Substitutions in a minibinder against a Bacillales DUF4879 protein

The surface this binder covers, on a DUF4879 domain-containing protein from Bacillales, is a patch of aromatic and aliphatic side chains carried on β-strands and bordered by loops with several acidic residues. The binder is a helical miniprotein of 66 residues. All structures and binding effects here come from a model's predictions, and none is an experimental result.

Target sequence: MSTFGPAPPLSFLSVYAAYSEKHPDFEYFDEFQFRSAADHGGAYMHVVTAEIGYGHLRQATMEGTRLQSIHSQHIDLTGDNIIDGWFYWWDASGFEEGQFQFQNRSTNHPWNLMSDFIFIQ

Starting binder: SSELIRRYFRFTRKLSEGYEALDDDDLEEAVRLLEEAEEIAEEGLEAHQEFVSEELEPLRERLARR

This is the structural model for those sequences.
Amino acid sequence: MSTFGPAPPLSFLSVYAAYSEKHPDFEYFDEFQFRSAADHGGAYMHVVTAEIGYGHLRQATMEGTRLQSIHSQHIDLTGDNIIDGWFYWWDASGFEEGQFQFQNRSTNHPWNLMSDFIFIQ
Amino acid sequence: SSELIRRYFRFTRKLSEGYEALDDDDLEEAVRLLEEAEEIAEEGLEAHQEFVSEELEPLRERLARR
């Protein structure tokens, strides 16, 4: 059992990184960054999102097209074996560029919605 | 808490960069990056700091043998 009491709401959510055939190492994104610094695209493109807290309606889109999650990893902030959040990988293959948008809604009170976006060039 | 979250993501980024360097067989750069991750993890992230310290031991040995 990894949880005690109600699951905490979302308290952090961001577009964390992206990589693609044209830029195969991760490009990490800074707070308040609206556009990727690197040129992306090619045979594959993946966008990584990060969230702290528990949500259940996560949705990622590229140019309004809903994307599928292809991988995830737990976040354990302090190493106490309690899952605090997740990284998600989103498959944006087939796009050379576009507006990436991500949102999620908390599973518990106060049911807050969090969102972030970036233009990936 | 917000500061802890931001420091966690700085740590994770540096750790990932270190493993990317290791994948490129750049042992000197990998050790340097992991040592930076170890420093970021000093306050509030002690379990992660311990992990990196343990990962560094064999890498430092490999570097010393070159």

At the outset, Ile5, Tyr8, Phe9 and Thr12 of the binder's first helix lie across the strands, and its Arg13 reaches the target loop bearing Tyr28 and Asp30. Ala47 and His48 of the binder's third helix meet another target loop, from Asp76 to Gly79. Each step makes substitutions in the parent, meaning the best design so far, and is judged against it.

1. Q: Binder Ala47 rests against target Gly79. What does A47N do? A: Predicted binding is essentially unchanged, and the parent stays. Asn47 keeps that contact and hydrogen-bonds to the backbone of target Thr78 and Gly79, while binder His48 also engages both. The new bonds may only repay the cost of taking these polar groups out of water.

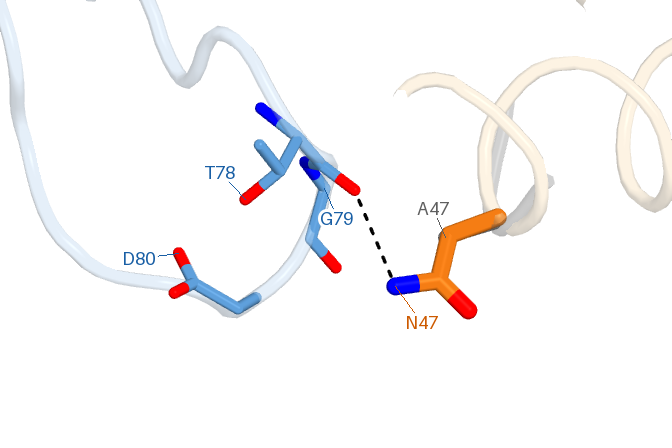
A47N beside target Thr78, Gly79 and Asp80, with the old side chain in gray, the new one in orange and target residues in blue. Dashes in these pictures mark polar contacts in a single prediction; the discussion ignores those that don't recur across predictions.

2. Q: Binder Phe9 sits among target Phe12, Tyr16, Ala50, Ile52, Ile75 and Phe87. How does F9Y, which adds a hydroxyl, fare? A: It is predicted to weaken binding greatly and is dropped. Tyr9 keeps target Tyr16 and Phe87 but trades the rest for Phe26 and Gln73, and binder Arg13 loses its salt bridge to target Asp30. The hydroxyl probably finds no partner in the nonpolar pocket, forcing the ring to settle elsewhere.

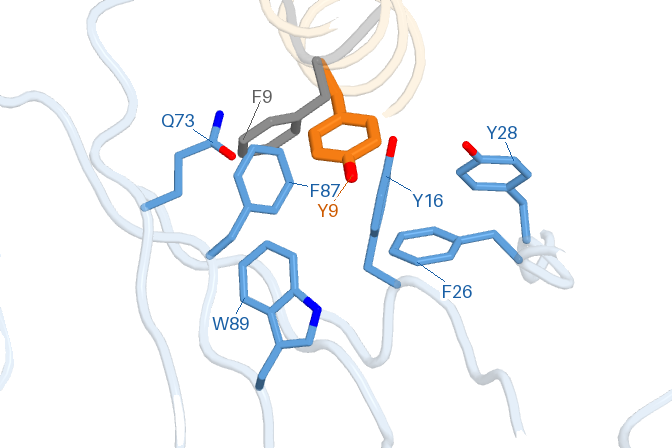
F9Y, with the old binder laid onto the new pose, among target Tyr16, Phe26, Tyr28, Gln73, Phe87 and Trp89.

3. Q: What if F9I puts a branched aliphatic side chain into that same pocket? A: The variant comes out far behind in the prediction, so Phe9 stays. Ile9 reaches only target Phe12 and Tyr16, and binder Ile5 loses touch with target Leu77. Hydrophobicity alone seems insufficient without the ring's reach and flat shape.

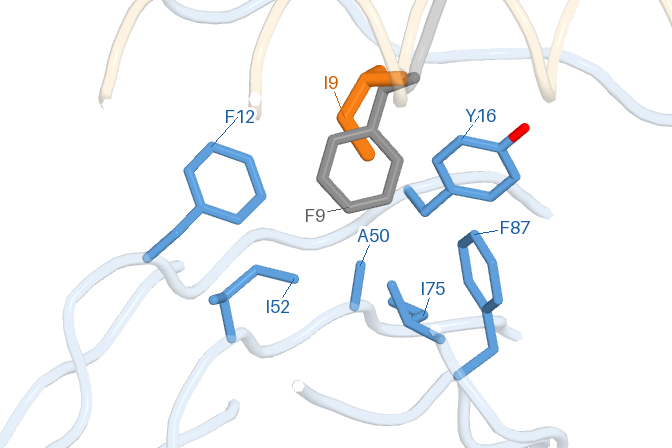
F9I with target Phe12, Tyr16, Ala50, Ile52, Ile75 and Phe87.

4. Q: In the binder's third helix, His48 hydrogen-bonds to the backbone of target Asp76 and Leu77, while Glu55 has no lasting partner on the target. What follows from H48Y with E55M? A: The pair underperforms badly in silico and is discarded. The model cannot place this binder reliably, so its contacts are unknown. Losing the histidine's bonds is a plausible cause, though neither substitution is tested alone.

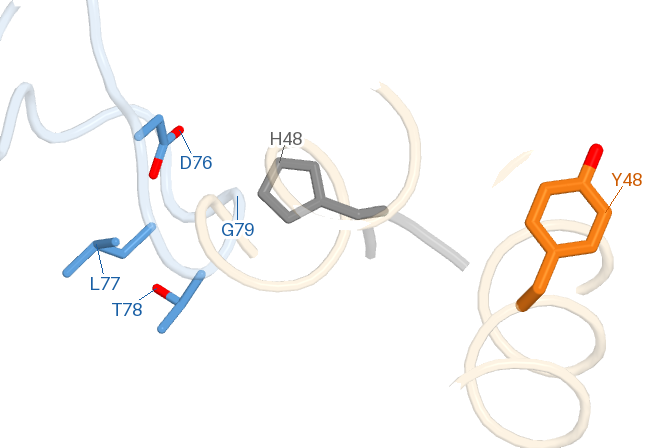
H48Y, laid onto the parent's pose, near target Asp76, Leu77, Thr78 and Gly79.

5. Q: Glu17, in the binder's first helix, only grazes target Tyr28. What is the effect of E17A? A: The modelled interface deteriorates, and Glu17 is retained. Ala17 makes no stable target contact, and binder Thr12 parts from target Phe87. A small shift of the helix is possible, but the contacts do not clearly explain the result.

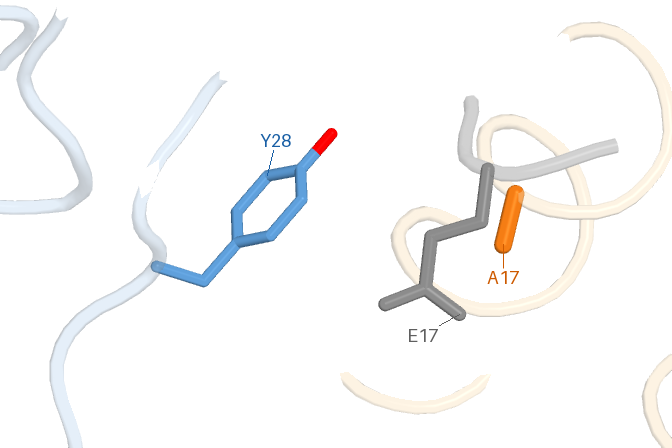
E17A with target Tyr28.

6. Q: Glu20, in the binder's first helix, lies near the like charge of target Asp25, and Leu45, in a binder loop, brushes target Leu77. How do E20Y and L45I perform together? A: They come out behind in the prediction and are not kept. Tyr20 hardly reaches target Phe26, while Ile45 leans on target Thr78. Some packing is gained elsewhere, but binder Phe9 loses target Ile52, Arg13 its salt bridge, and His48 its bond to target Leu77. These losses may outweigh any relief of repulsion.

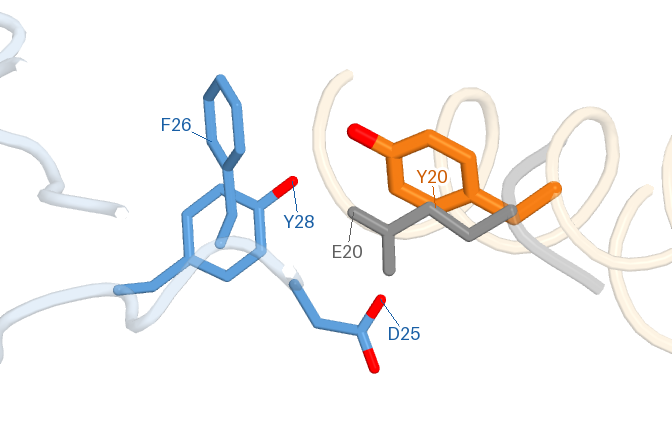
E20Y with target Asp25, Phe26 and Tyr28.

7. Q: Binder Thr12 touches target Phe87, and binder Ala47 touches target Gly79. What happens with T12D and A47V? A: The pair is predicted to strengthen binding, and this design becomes the parent. Both contacts persist, and target Tyr16 now hydrogen-bonds with binder Asp12 and the backbone of Phe9. Polar partners for this tyrosine at the pocket's edge plausibly help, though valine's larger nonpolar surface may contribute too.

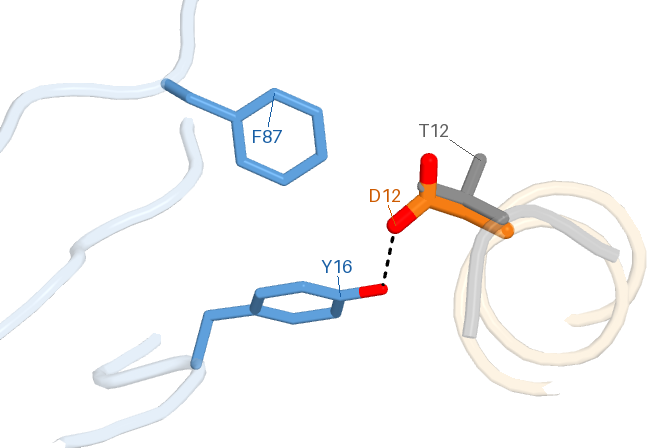
T12D with target Tyr16 and Phe87.

8. Q: In the binder's first helix, Leu4 skims target Thr78, while Phe9 fills its pocket and bonds through its backbone to target Tyr16. Where do L4D and F9H leave the design? A: The modelled interface deteriorates sharply, and the parent stands. No dependable bound arrangement emerges. The smaller, more polar histidine probably suits the pocket poorly, although Asp4 may share responsibility.

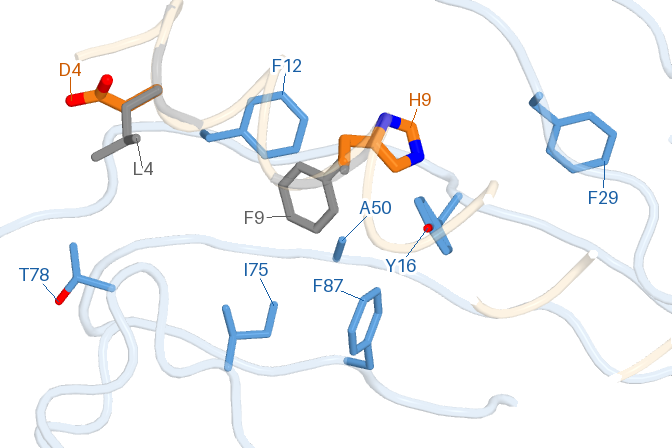
F9H and L4D, laid onto the parent's pose, with target Phe12, Tyr16, Phe29, Ala50, Ile75, Thr78 and Phe87.

9. Q: Binder Arg13 lies against target Tyr28 and pairs with Asp30, and binder Glu20 remains near target Asp25. What comes of shortening both through R13N and E20D? A: This variant underperforms in silico and is set aside. Asn13 hydrogen-bonds to target Gln73, Asp20 has no consistent contact, and the binder shifts. Its Arg6 loses a salt bridge to target Glu31, and its Phe9 loses target Phe12 and the bond to Tyr16. The long, positive arginine may help hold the helix in register, but its effect is not isolated.

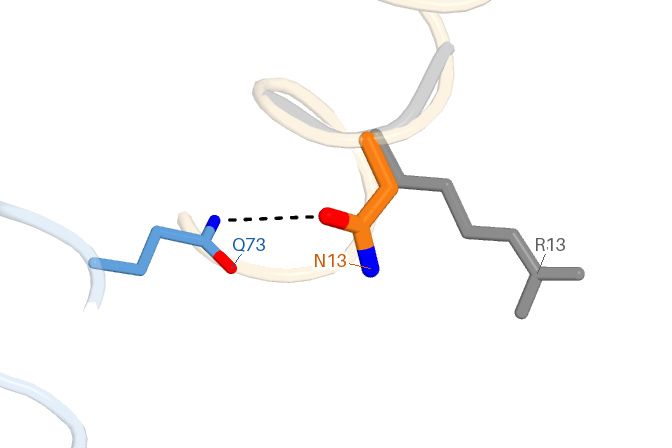
R13N with target Gln73, the old binder laid onto the new pose.

10. Q: Binder Val47 meets target Gly79, and binder His48 bonds to the backbone of target Asp76 and Leu77. How does V47Y with H48I compare? A: It comes out far behind in the prediction, and neither substitution is carried forward. Tyr47 takes over those backbone bonds and lies along target Leu77, Thr78 and Gly79, while Ile48 has no settled contact. As in step 4, losing His48 is a likely cause, and similar bonds from next door apparently do not compensate.

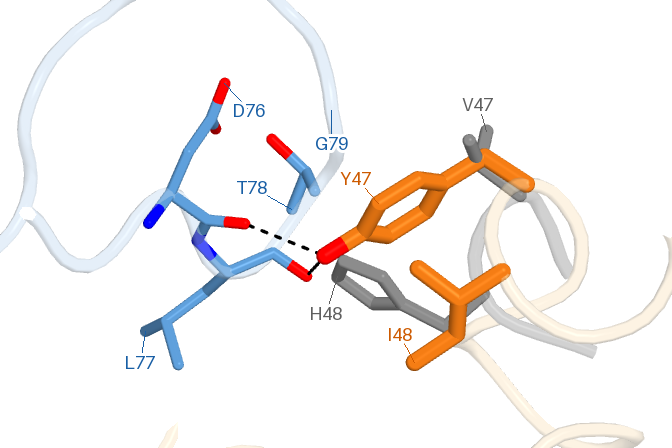
V47Y and H48I with target Asp76, Leu77, Thr78 and Gly79.

11. Q: The binder's own Asp25 sits in a loop, without regular target contact. What does D25G change? A: The prediction is about level, so the parent remains. Gly25 is equally disengaged, which probably explains why removing the charge matters little.

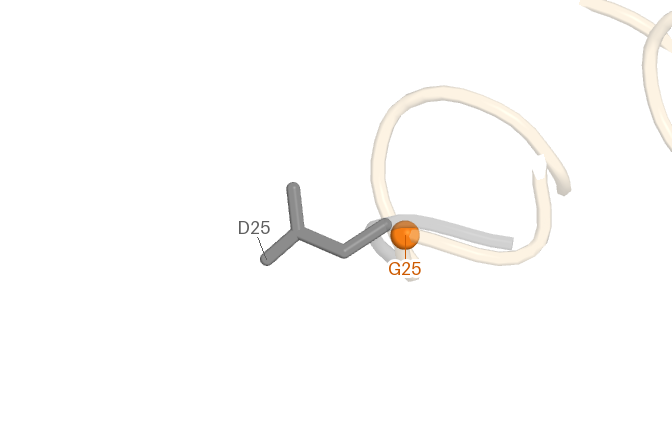
D25G, with no target residue close enough to be drawn.

12. Q: Binder Glu17 makes glancing contact with target Tyr28. What does reversing its charge with E17R do? A: The variant performs on a par with the parent in silico and is not adopted. Arg17 lies more fully against Tyr28, without evident benefit. Taken with step 5, this suggests that side-chain length matters more here than the sign of the charge.

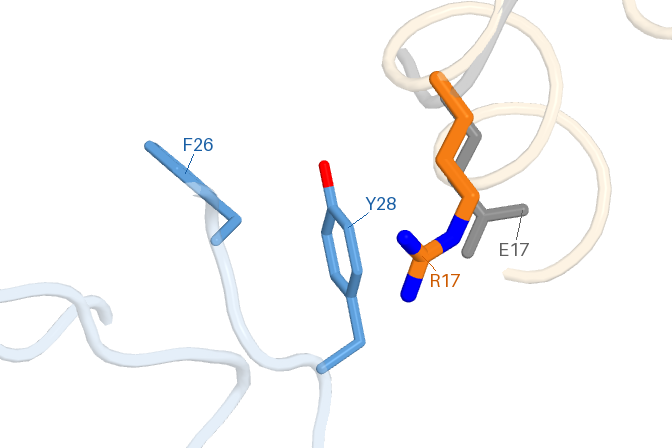
E17R with target Phe26 and Tyr28.

13. Q: Ser16, in the binder's first helix, lightly touches target Tyr28. How does S16G fare? A: It outperforms the parent in silico and replaces it. Gly16 still only grazes Tyr28, but binder Glu20 now rests against target Asp25 and hydrogen-bonds to the backbone of target Phe26. Glycine usually costs helix stability, yet removing the side chain may let this stretch settle closer to the target loop.

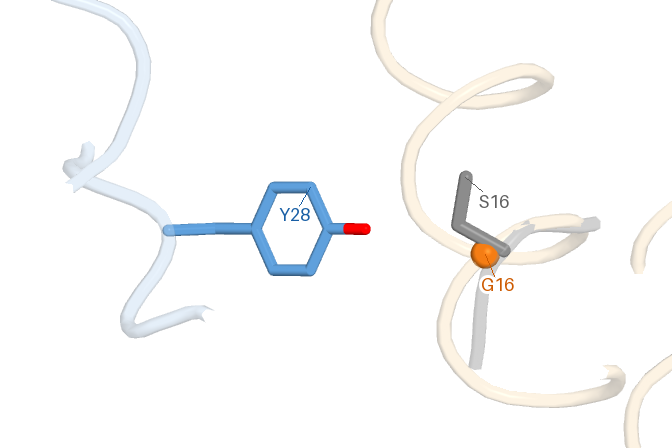
S16G with target Tyr28.

14. Q: Arg6, in the binder's first helix, forms a salt bridge with target Glu31. What results from R6N? A: Predicted binding holds about steady, and the parent is kept. Asn6 loses the bridge and finds no replacement. The ion pair may be exposed to water, where it would contribute little.

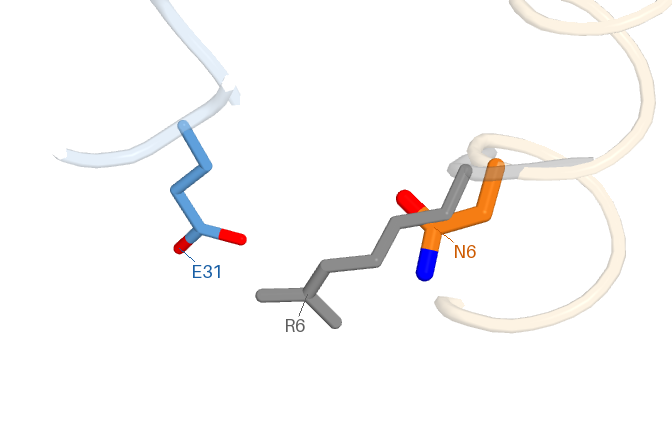
R6N with target Glu31.

15. Q: Binder Asp12 bonds to target Tyr16 and touches Phe87, while binder Glu20 meets target Asp25 and bonds to the Phe26 backbone. What if D12Y and E20F make both aromatic? A: The combination is predicted to weaken binding severely and is rejected. The model finds no trustworthy placement for it. The rings may crowd the interface and forfeit the carboxylates' hydrogen bonds, but their separate effects are unknown.

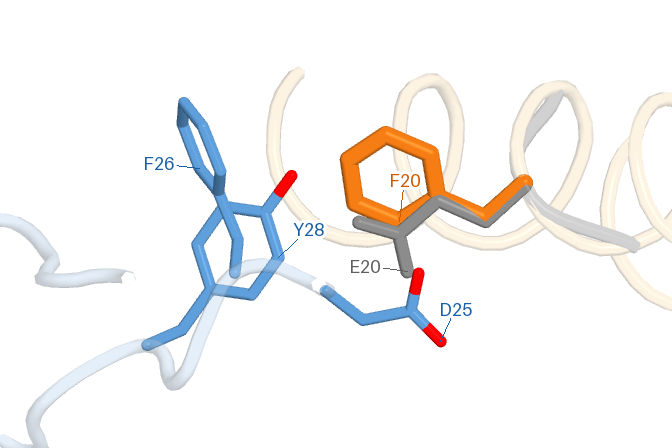
E20F, laid onto the parent's pose, with target Asp25, Phe26 and Tyr28.

16. Q: Binder Phe9 spans the nonpolar pocket, and binder Leu45 just reaches target Leu77. What do F9L and L45Y yield? A: The modelled interface deteriorates, leaving the parent in place. Leu9 keeps target Phe12, Tyr16 and Phe87, along with the backbone bond, but misses Ala50, Ile52 and Ile75. Tyr45 lies against target Thr78, and binder Leu4, Tyr8 and Asp12 gain packing. An underfilled pocket would fit step 3, though L45Y may also matter.

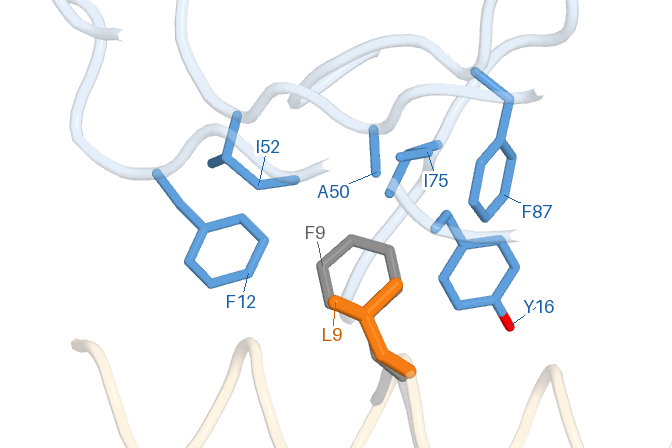
F9L with target Phe12, Tyr16, Ala50, Ile52, Ile75 and Phe87.

The best design overall is the one from step 13, carrying T12D, S16G and A47V. It comes out far ahead of the start in the prediction, and its interface is modelled with confidence.

Final binder: SSELIRRYFRFDRKLGEGYEALDDDDLEEAVRLLEEAEEIAEEGLEVHQEFVSEELEPLRERLARR

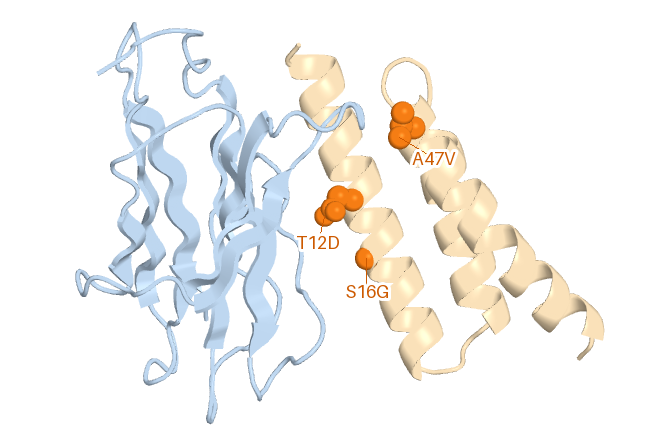
The whole final complex, with the target in pale blue, the binder in pale orange and side chains that differ from the start as orange spheres.

For this target, the predictions favor phenylalanine at binder position 9, reaching across the pocket to target Ala50, Ile52 and Ile75. Every variant with a smaller or more polar residue there falls behind. Binder Ile5 and Tyr8 cover neighboring nonpolar surface, although neither is varied.

Around that core, the favored binder has Asp12 bonding to target Tyr16, Arg13 reaching target Tyr28 and Asp30, and Glu20 bonding to the backbone of target Phe26. The predictions prefer glycine to serine at binder position 16, and a long side chain to alanine at 17. On the third helix, they favor keeping His48 against the backbone of target Asp76 and Leu77, with a modest side chain such as valine at 47. The evidence for Asp12, Arg13, Glu20, Val47 and His48 comes from paired substitutions, so it is less certain.

The modelled results argue against replacing these polar contacts with bulky aromatic or nonpolar groups, and against accepting new peripheral contacts at the expense of the pocket. An extra hydrogen bond or salt bridge at the rim does not by itself improve predicted binding.